# A minibinder against an Acidobacteriota DUF306 domain

The target is a DUF306 domain-containing protein from unclassified Acidobacteriota, and the sequence used here may represent just one domain of it.

Target sequence: MAATPSQPDSVVKAGQWGGQHISMTIAAASTEIEFDCGRATVPGAIETDRDGRFVTTGTFLQDRPGPTTPNGPAHRPMRLSGTVKGDDMQVSIVLTDSNEDVGNFTLTFGRTARLVKCK

The starting design, an 85-residue minibinder: GPAEFSARERMTPAELARFERRWAELVARFGPDAGVMQVVQIRPDGDDWRVSVRAAGVPPEEPPKSLDAFLDLVVERIEERRRRQ

This is the structural model for those sequences.
Amino acid sequence: MAATPSQPDSVVKAGQWGGQHISMTIAAASTEIEFDCGRATVPGAIETDRDGRFVTTGTFLQDRPGPTTPNGPAHRPMRLSGTVKGDDMQVSIVLTDSNEDVGNFTLTFGRTARLVKCK
Amino acid sequence: GPAEFSARERMTPAELARFERRWAELVARFGPDAGVMQVVQIRPDGDDWRVSVRAAGVPPEEPPKSLDAFLDLVVERIEERRRRQ
């Protein structure tokens, strides 16, 4: 039976979450995500159902040398989905304008991210 | 804290696909200003989906009658804010 709450069942613990190729800083006003070659923002905290599952949206910005131009996308719609179990999070990120897979990531609460930034 | 308002709607798969297309168009058009709205949850509901949204700002006097109307309101408010800049 899928949970269908009138209120959120849980809010993911605020603070620093980190993993290979990903940093996620969760706060009430926004969640900021950094990847090797991009950045994303969810305009709030992450809310889950009773099983720790979440599906939410945000915006993704590919890191590029130089300024963003009118001829390329600056911000793209992102769907962020996954699960939280205690201090562990699994996250899957898809760009919904193209169904492009950004990746699947594992994060741990309090872990320093290990990023390999693009040039 | 800051004012916000929300809505929730049960959608067929076709309605959800259309809604996500409208969201994508909003992001393409407005970039970071699209962050005034968040799709908070998308959950299965039988053969359908339940979609919850939230937006920053003063709630309208009449709640939007649908998530399409919610998106229309969000677009209108972003455009108003840009005119004031």

The site is mostly strand, running through target residues Val55 to Thr59 and Arg76 to Arg79, with Val42, Glu47 and Asp49 alongside. Target loops add Pro43 to Ala45, His75, Thr96 and Asp97. The binder meets this surface chiefly with its first helix and second strand.

All structures and changes in binding described here are computational predictions, with no measurement to confirm them. Substitutions are always in the binder, and each variant is built on, and compared with, the best design so far, called the current lead.

## Strand 2 and its surroundings

What does Pro32Ser + Gln38Trp + Val40Ile do to the starting design?

Result: Predicted affinity decreases sharply, and no reliable bound arrangement emerges. Originally, binder Pro32 rests on target His75 and binder Val40 on target Glu47, while binder Gln38 hydrogen bonds to target Thr56 and the Ala45 backbone. Tryptophan cannot reproduce an amide's bonding pattern, a plausible cost, though any of the substitutions could contribute.

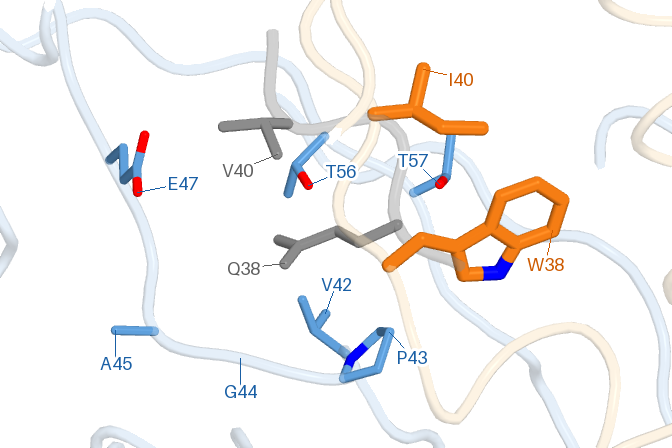
Gln38Trp and Val40Ile overlaid on the earlier pose near target Pro43, Ala45, Glu47 and Thr56, with old side chains gray, new ones orange and target residues blue. The close-ups each come from a single predicted structure, whose polar contacts are dashed; some don't hold up in repeat predictions, and the text doesn't count them.

How does Ser6Tyr + Arg54Lys fare?

Result: The pair is predicted to strengthen binding and becomes the current lead. On binder strand 1, Tyr6 grazes target Glu47, where serine had no lasting contact. On strand 3, Lys54 gives up the salt bridge that arginine made with that glutamate. Binder residues 41 to 43 also lose hydrogen bonds to the target backbone, so the contacts do not explain the gain.

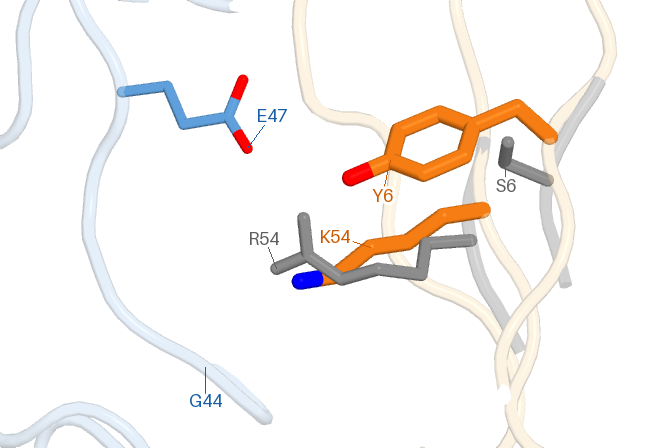
Ser6Tyr and Arg54Lys beside target Gly44 and Glu47.

What happens with Val40Asn + Arg43Met + Arg82Ser?

Result: The modelled interface deteriorates severely, leaving no dependable pose. In the lead, binder Arg43 forms a salt bridge with target Asp9 and lies against Asp49, and binder Arg82, on helix 3, hydrogen bonds to target Asn71. Both positive charges go, while asparagine replaces the branched valine over target Glu47. Their separate effects are unknown.

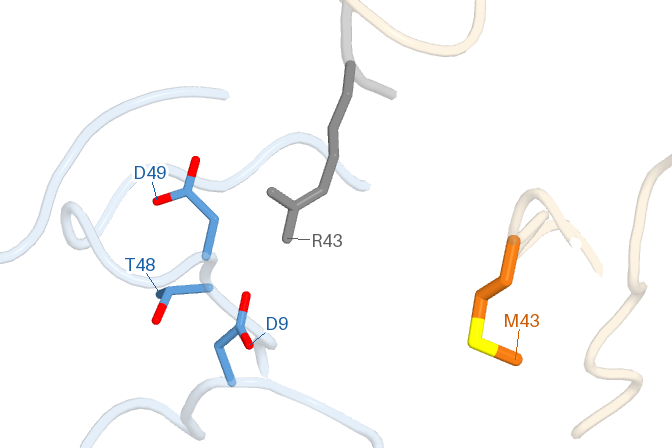
Arg43Met overlaid on the earlier pose, with target Asp9, Thr48 and Asp49.

What is the effect of Val36Ser + Arg43Phe?

Result: This is computed to be strongly unfavorable, with the binder's placement uncertain. Binder Val36, in helix 2, has no persistent target contact, so any effect there would probably act through the binder's fold. Phenylalanine at binder position 43 puts a nonpolar ring beside target Asp9 and Asp49, which may suit those acids poorly.

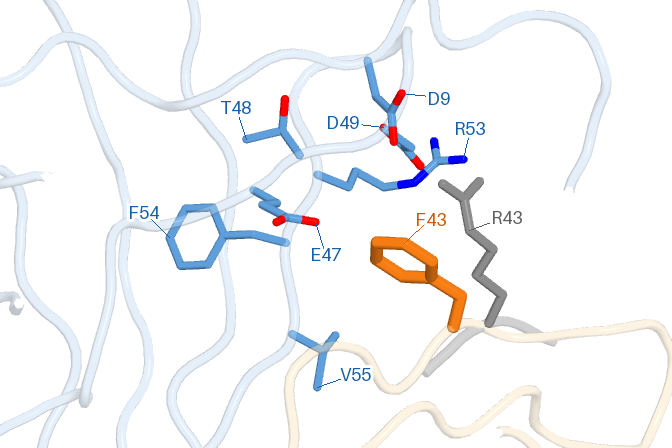
Arg43Phe with target Asp9, Asp49, Arg53 and Val55.

## Helix 1 and the surface around target Pro77

What about Trp23Arg + Arg43Phe?

Result: Binding is predicted to weaken greatly, and the model settles on no convincing complex. Binder Trp23, in helix 1, normally covers target Thr57 and Pro77. Flat aromatic rings fit well against proline, and a flexible, charged arginine is probably a poor substitute. Arg43Phe is also present, however, so the cause is not isolated.

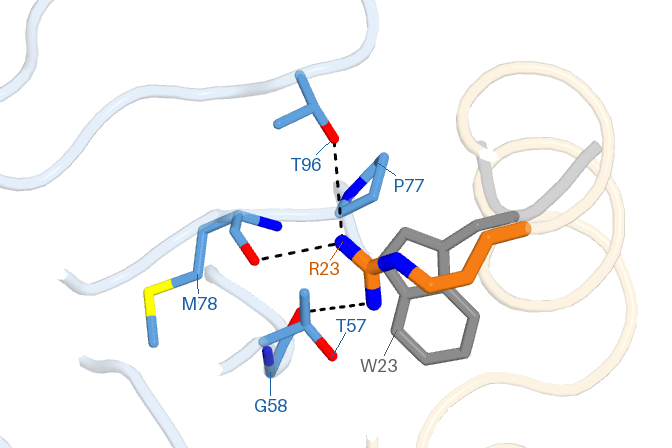
Trp23Arg near target Thr57, Gly58 and Pro77.

Does the picture change with Trp23Arg + Gln38Met?

Result: Predicted affinity again decreases steeply, without a trustworthy pose. The binder loses its ring over target Pro77, this time with Arg43 intact. Methionine approximates the length of binder Gln38 but lacks the amide that bonds to target Ala45 and Thr56, so helix and strand may both lose their grip.

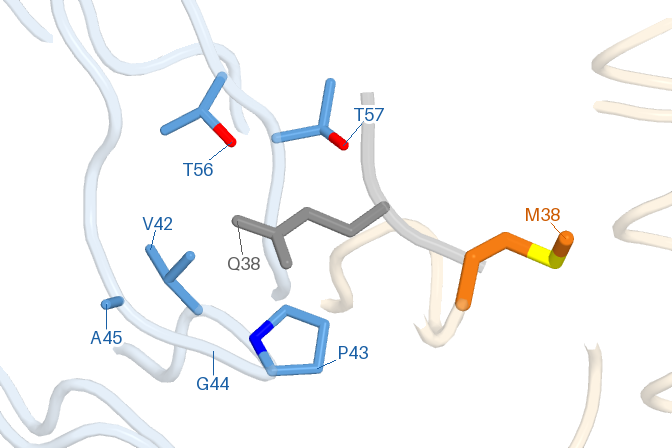
Gln38Met overlaid on the earlier pose, with target Val42, Pro43, Ala45 and Thr56.

How does the helix respond to Ala24Gly + Val27Tyr?

Result: The combination is predicted to be very damaging, and no clear binding mode remains. In the lead, binder Ala24 touches target Pro77 and Asp97, and binder Val27 nestles among target Thr59, His75, Arg76 and Pro77. Tyrosine may be too large for that space, while glycine removes a methyl group and tends to destabilize helices.

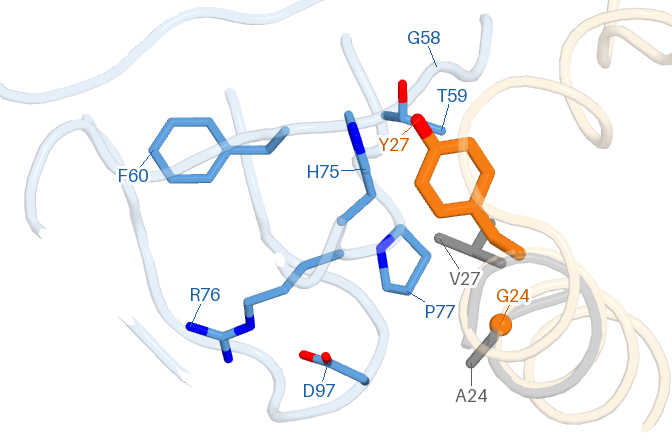
Val27Tyr and Ala24Gly overlaid on the earlier pose, with target Thr59, His75, Pro77 and Asp97.

What follows from Glu20Asp + Arg82Tyr?

Result: The modelled interface deteriorates markedly. Binder Asp20 keeps the salt bridge to target Arg79, but binder Tyr82 loses arginine's hydrogen bond to target Asn71. The binder shifts: its Lys54 now pairs with target Glu47, while its Trp23, Gln38 and Val40 leave target Thr57, Val42 and Glu47, respectively. The shorter acid might pull the helix out of place, though the change at 82 could also be responsible.

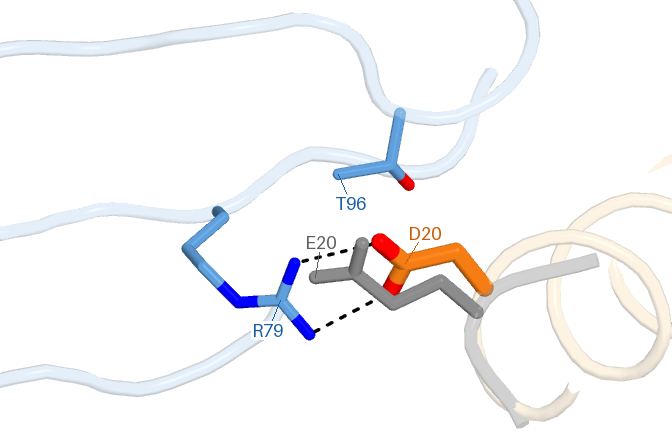
Glu20Asp with target Arg79 and Thr96.

## Strand 2 along target Val55 and Thr57

Where does Ile42Met + Arg43Phe leave the design?

Result: Predicted affinity decreases. Binder Met42 retains isoleucine's contact with target Val55 and also reaches target Arg79. Binder Phe43 trades the salt bridge to target Asp9 for contact with target Arg53, Phe54 and Val55, staying against Asp49. Meanwhile, binder Ala24 lifts off target Pro77. Touching more of the target does not necessarily improve the prediction.

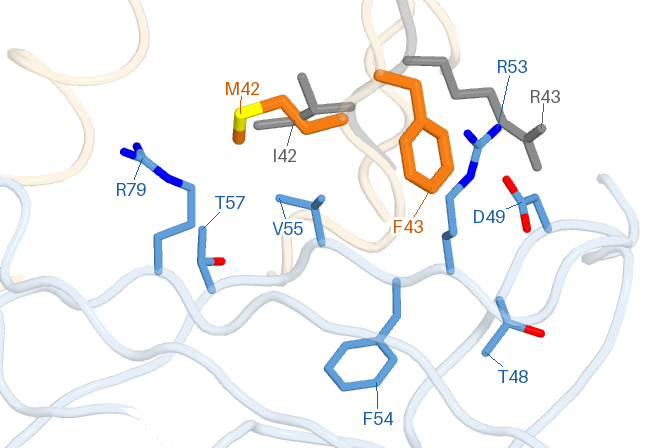
Arg43Phe and Ile42Met with target Asp49, Arg53, Phe54, Val55 and Arg79.

What comes of Phe30Leu + Val39Ile?

Result: These conservative substitutions are computed to be highly unfavorable, and the complex becomes ill-defined. Binder Val39 sits against target Thr57, with its backbone hydrogen bonded to Thr56 and Thr57. An extra methyl group might disrupt that close fit. Binder Phe30, in helix 1, only brushes target Asn71, but its ring could support the binder's own structure.

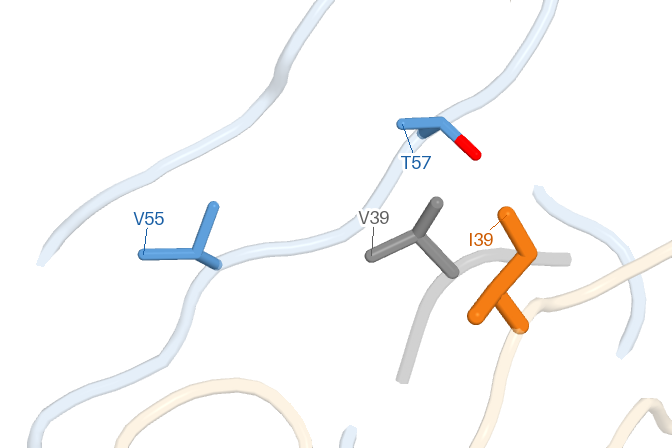
Val39Ile with target Val55 and Thr57.

How does Pro32Glu + Gln41Asn + Arg43Phe compare with the lead?

Result: It is predicted to weaken binding substantially, with no well-supported pose. Binder Gln41 makes only glancing contact with target Thr48, Asp49 and Val55, so shortening it removes little directly. Losing the binder's Pro32 ring against target His75, or putting phenylalanine beside the target's aspartates, seems a likelier explanation.

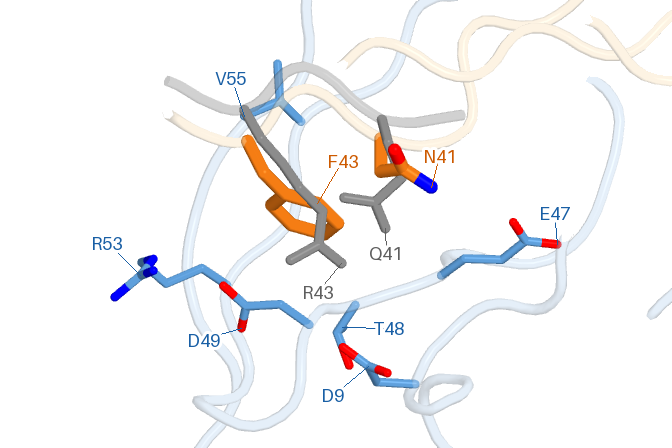
Arg43Phe and Gln41Asn with target Asp9, Glu47, Asp49 and Val55.

## The helix 1 face near target Thr96 and Asp97

What does Ala24Lys + Gly31Ile do?

Result: Predicted affinity falls heavily, and the binder finds no definite seat. Lysine could in principle pair with target Asp97, but it must fit where a small alanine meets target Pro77. Binder Gly31 lies in a loop skimming target Thr59, Asn71 and His75, where isoleucine may crowd the surface or restrict the turn.

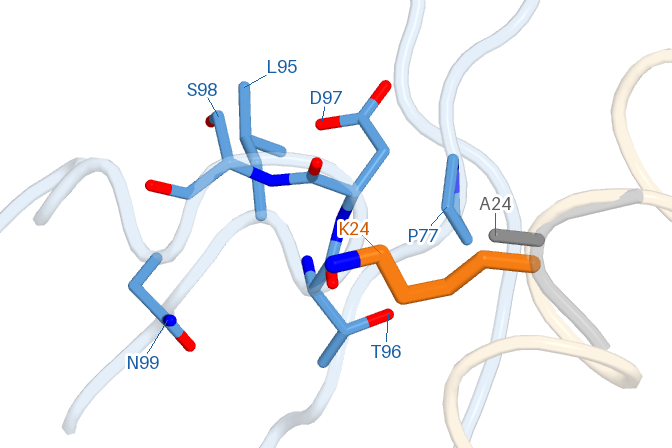
Ala24Lys overlaid on the earlier pose, with target Pro77, Thr96 and Asp97.

What is the outcome of Glu20Tyr + Trp23Ile?

Result: The pair is predicted to be severely damaging, and its docking is unresolved. Tyrosine lacks the charge that links binder Glu20 to target Arg79, and isoleucine offers target Thr57 and Pro77 much less surface than tryptophan. Either loss could loosen helix 1.

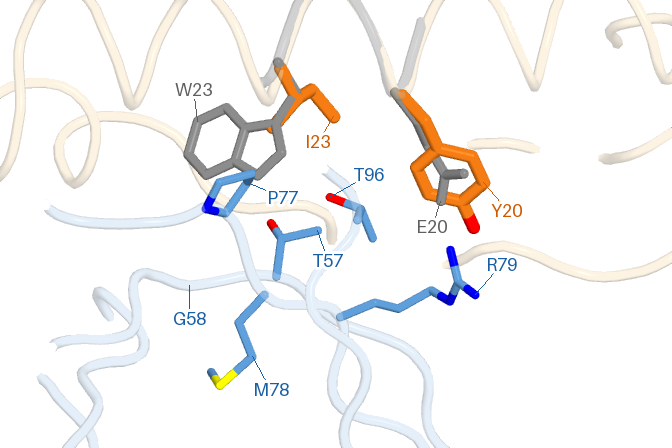
Trp23Ile and Glu20Tyr overlaid on the earlier pose, with target Thr57, Pro77 and Arg79.

And Trp23Phe + Ala24Gln?

Result: The modelled interface deteriorates considerably. Binder Phe23 still meets target Thr57 but no longer reaches Pro77. Binder Gln24 keeps target Pro77 and exchanges Asp97 for Thr96, hydrogen bonding to its backbone. Elsewhere, binder Gln38 leaves target Val42 and binder Arg43 loses its bridge to target Asp9. Tryptophan's size may matter as well as its aromatic character.

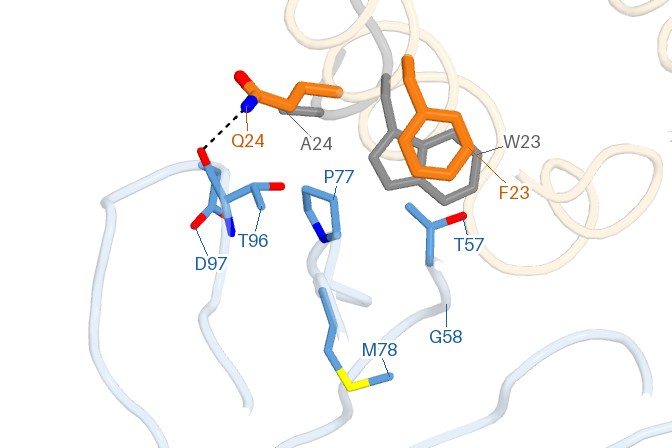
Ala24Gln and Trp23Phe with target Thr57, Pro77, Thr96 and Asp97.

## Binder positions 38 to 43 and their partners

How does Ala7Leu + Gln41Asn + Ile42Met fare?

Result: It is predicted to be advantageous, and all three substitutions enter the current lead. Binder position 7, on strand 1, has no regular target contact before or after. Binder Asn41 just grazes target Val55, binder Met42 lies against Val55 as isoleucine did, and binder Ala24 loses target Pro77. These contacts offer no clear reason for the gain. Gln41Asn and Ile42Met each appeared earlier alongside Arg43Phe, which adds to the suspicion on that phenylalanine.

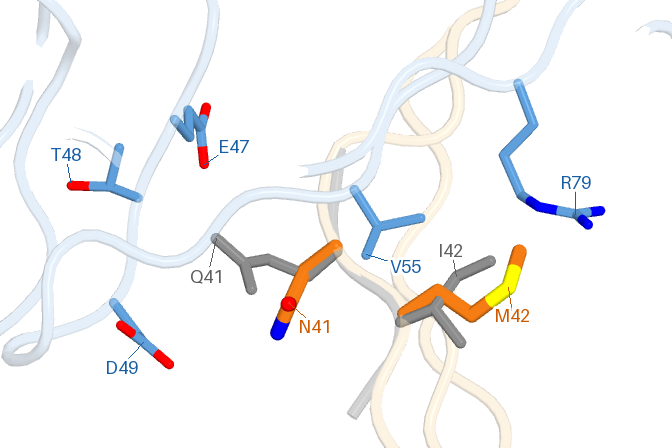
Gln41Asn and Ile42Met with target Glu47, Asp49, Val55 and Arg79.

What happens with Trp23Asn + Arg43Lys?

Result: Binding is predicted to weaken dramatically. In the current lead, binder Trp23 spans target Thr57, Gly58 and Pro77, whereas asparagine only skims target Pro43 and Thr57. The binder moves, its Glu20 meeting target Thr96 and its Ala24 meeting target Thr59, while its Val27 loses target His75, Arg76 and Pro77. Binder position 43 is by now marginal with either arginine or lysine, so the missing ring is the likelier cause.

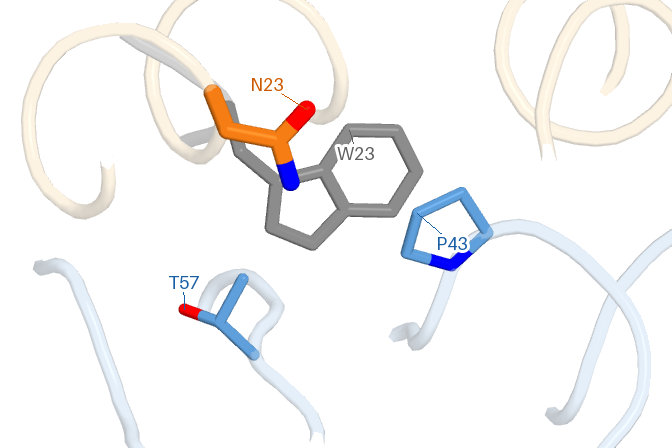
Trp23Asn with target Pro43 and Thr57, the old binder overlaid on the new pose.

What is the effect of Val40Thr + Arg43Gln?

Result: Predicted affinity increases, and this variant takes over as the current lead. Binder Thr40 keeps valine's branched shape and its contact with target Glu47, adding a hydroxyl that may suit the polar surroundings. Binder Gln43 brushes target Asp49, where arginine lightly touched both Asp9 and Asp49, so a positive charge appears dispensable here. Binder Trp23 also extends onto target Thr59. Neither substitution can be credited alone.

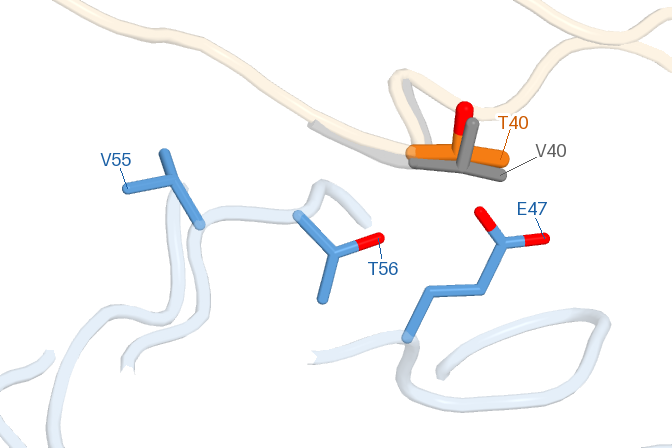
Val40Thr with target Glu47, Val55 and Thr56.

What does Gly31Asp + Gln38Leu do?

Result: It is computed to be strongly unfavorable. Binder Leu38 keeps contact with target Pro43 and has a backbone hydrogen bond to Gly44, but glutamine's side-chain bonds to target Gly44, Ala45 and Thr56 are gone. Binder Asp31 loses glycine's light contact with target Thr59 and His75. The binder slides, bringing its Glu20 onto target Thr57 and Thr96 and taking its Trp23 off target Gly58, Thr59 and Pro77. The amide may help hold the pose, though the loop change could matter too.

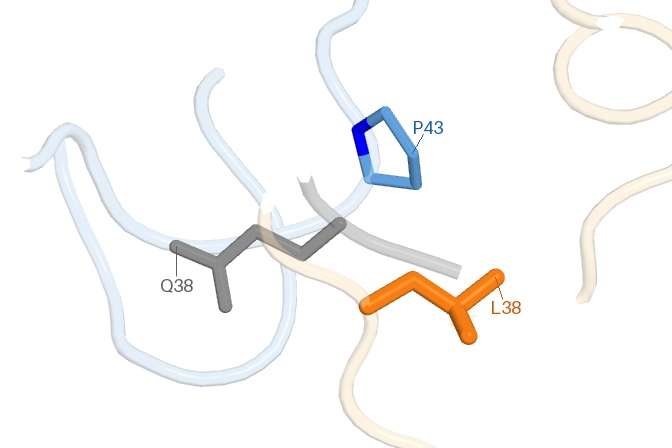
Gln38Leu with target Pro43, the old binder overlaid on the new pose.

## What the target wants from a binder

The best design overall carries Ser6Tyr + Ala7Leu + Val40Thr + Gln41Asn + Ile42Met + Arg43Gln + Arg54Lys. It is predicted to bind far more strongly than the starting design, with a confidently modelled interface.

Final sequence: GPAEFYLRERMTPAELARFERRWAELVARFGPDAGVMQVTNMQPDGDDWRVSVKAAGVPPEEPPKSLDAFLDLVVERIEERRRRQ

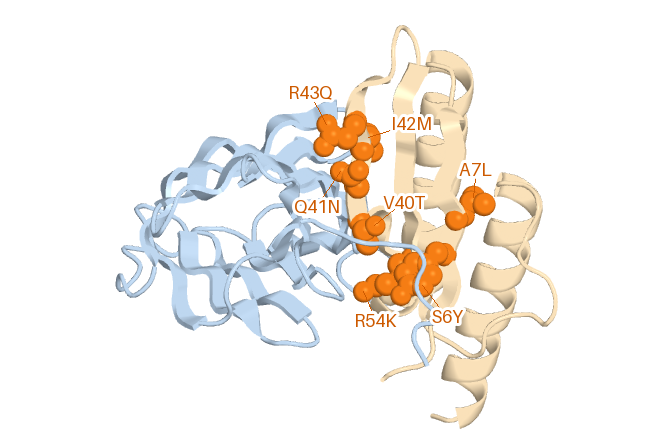
The whole final complex, with the target pale blue, the binder pale orange and side chains that differ from the start as orange spheres.

On binder helix 1, the predictions favor glutamate at 20 to pair with target Arg79, tryptophan at 23 to cover target Thr57 to Thr59 and Pro77, and a compact valine at 27 among target Thr59 and His75 to Pro77. Just beyond, binder Pro32 rests on target His75.

On strand 2, they favor glutamine at 38 to hydrogen bond with target Gly44, Ala45 and Thr56, and valine at 39, its backbone bonded to target Thr56 and Thr57. A small branched residue such as threonine suits binder position 40, against target Glu47, and a hydrophobic one such as methionine suits position 42, against target Val55. The starting salt bridges from binder positions 43 and 54 appear unnecessary.

The predictions disfavor replacing binder Trp23 or Gln38, putting phenylalanine at 43, enlarging the side chains at 24, 27 or 31, and swapping Ala24 for glycine. Because every variant combines substitutions, these preferences are inferences, firmest where different replacements at one position all lower predicted affinity, as at Trp23 and Gln38.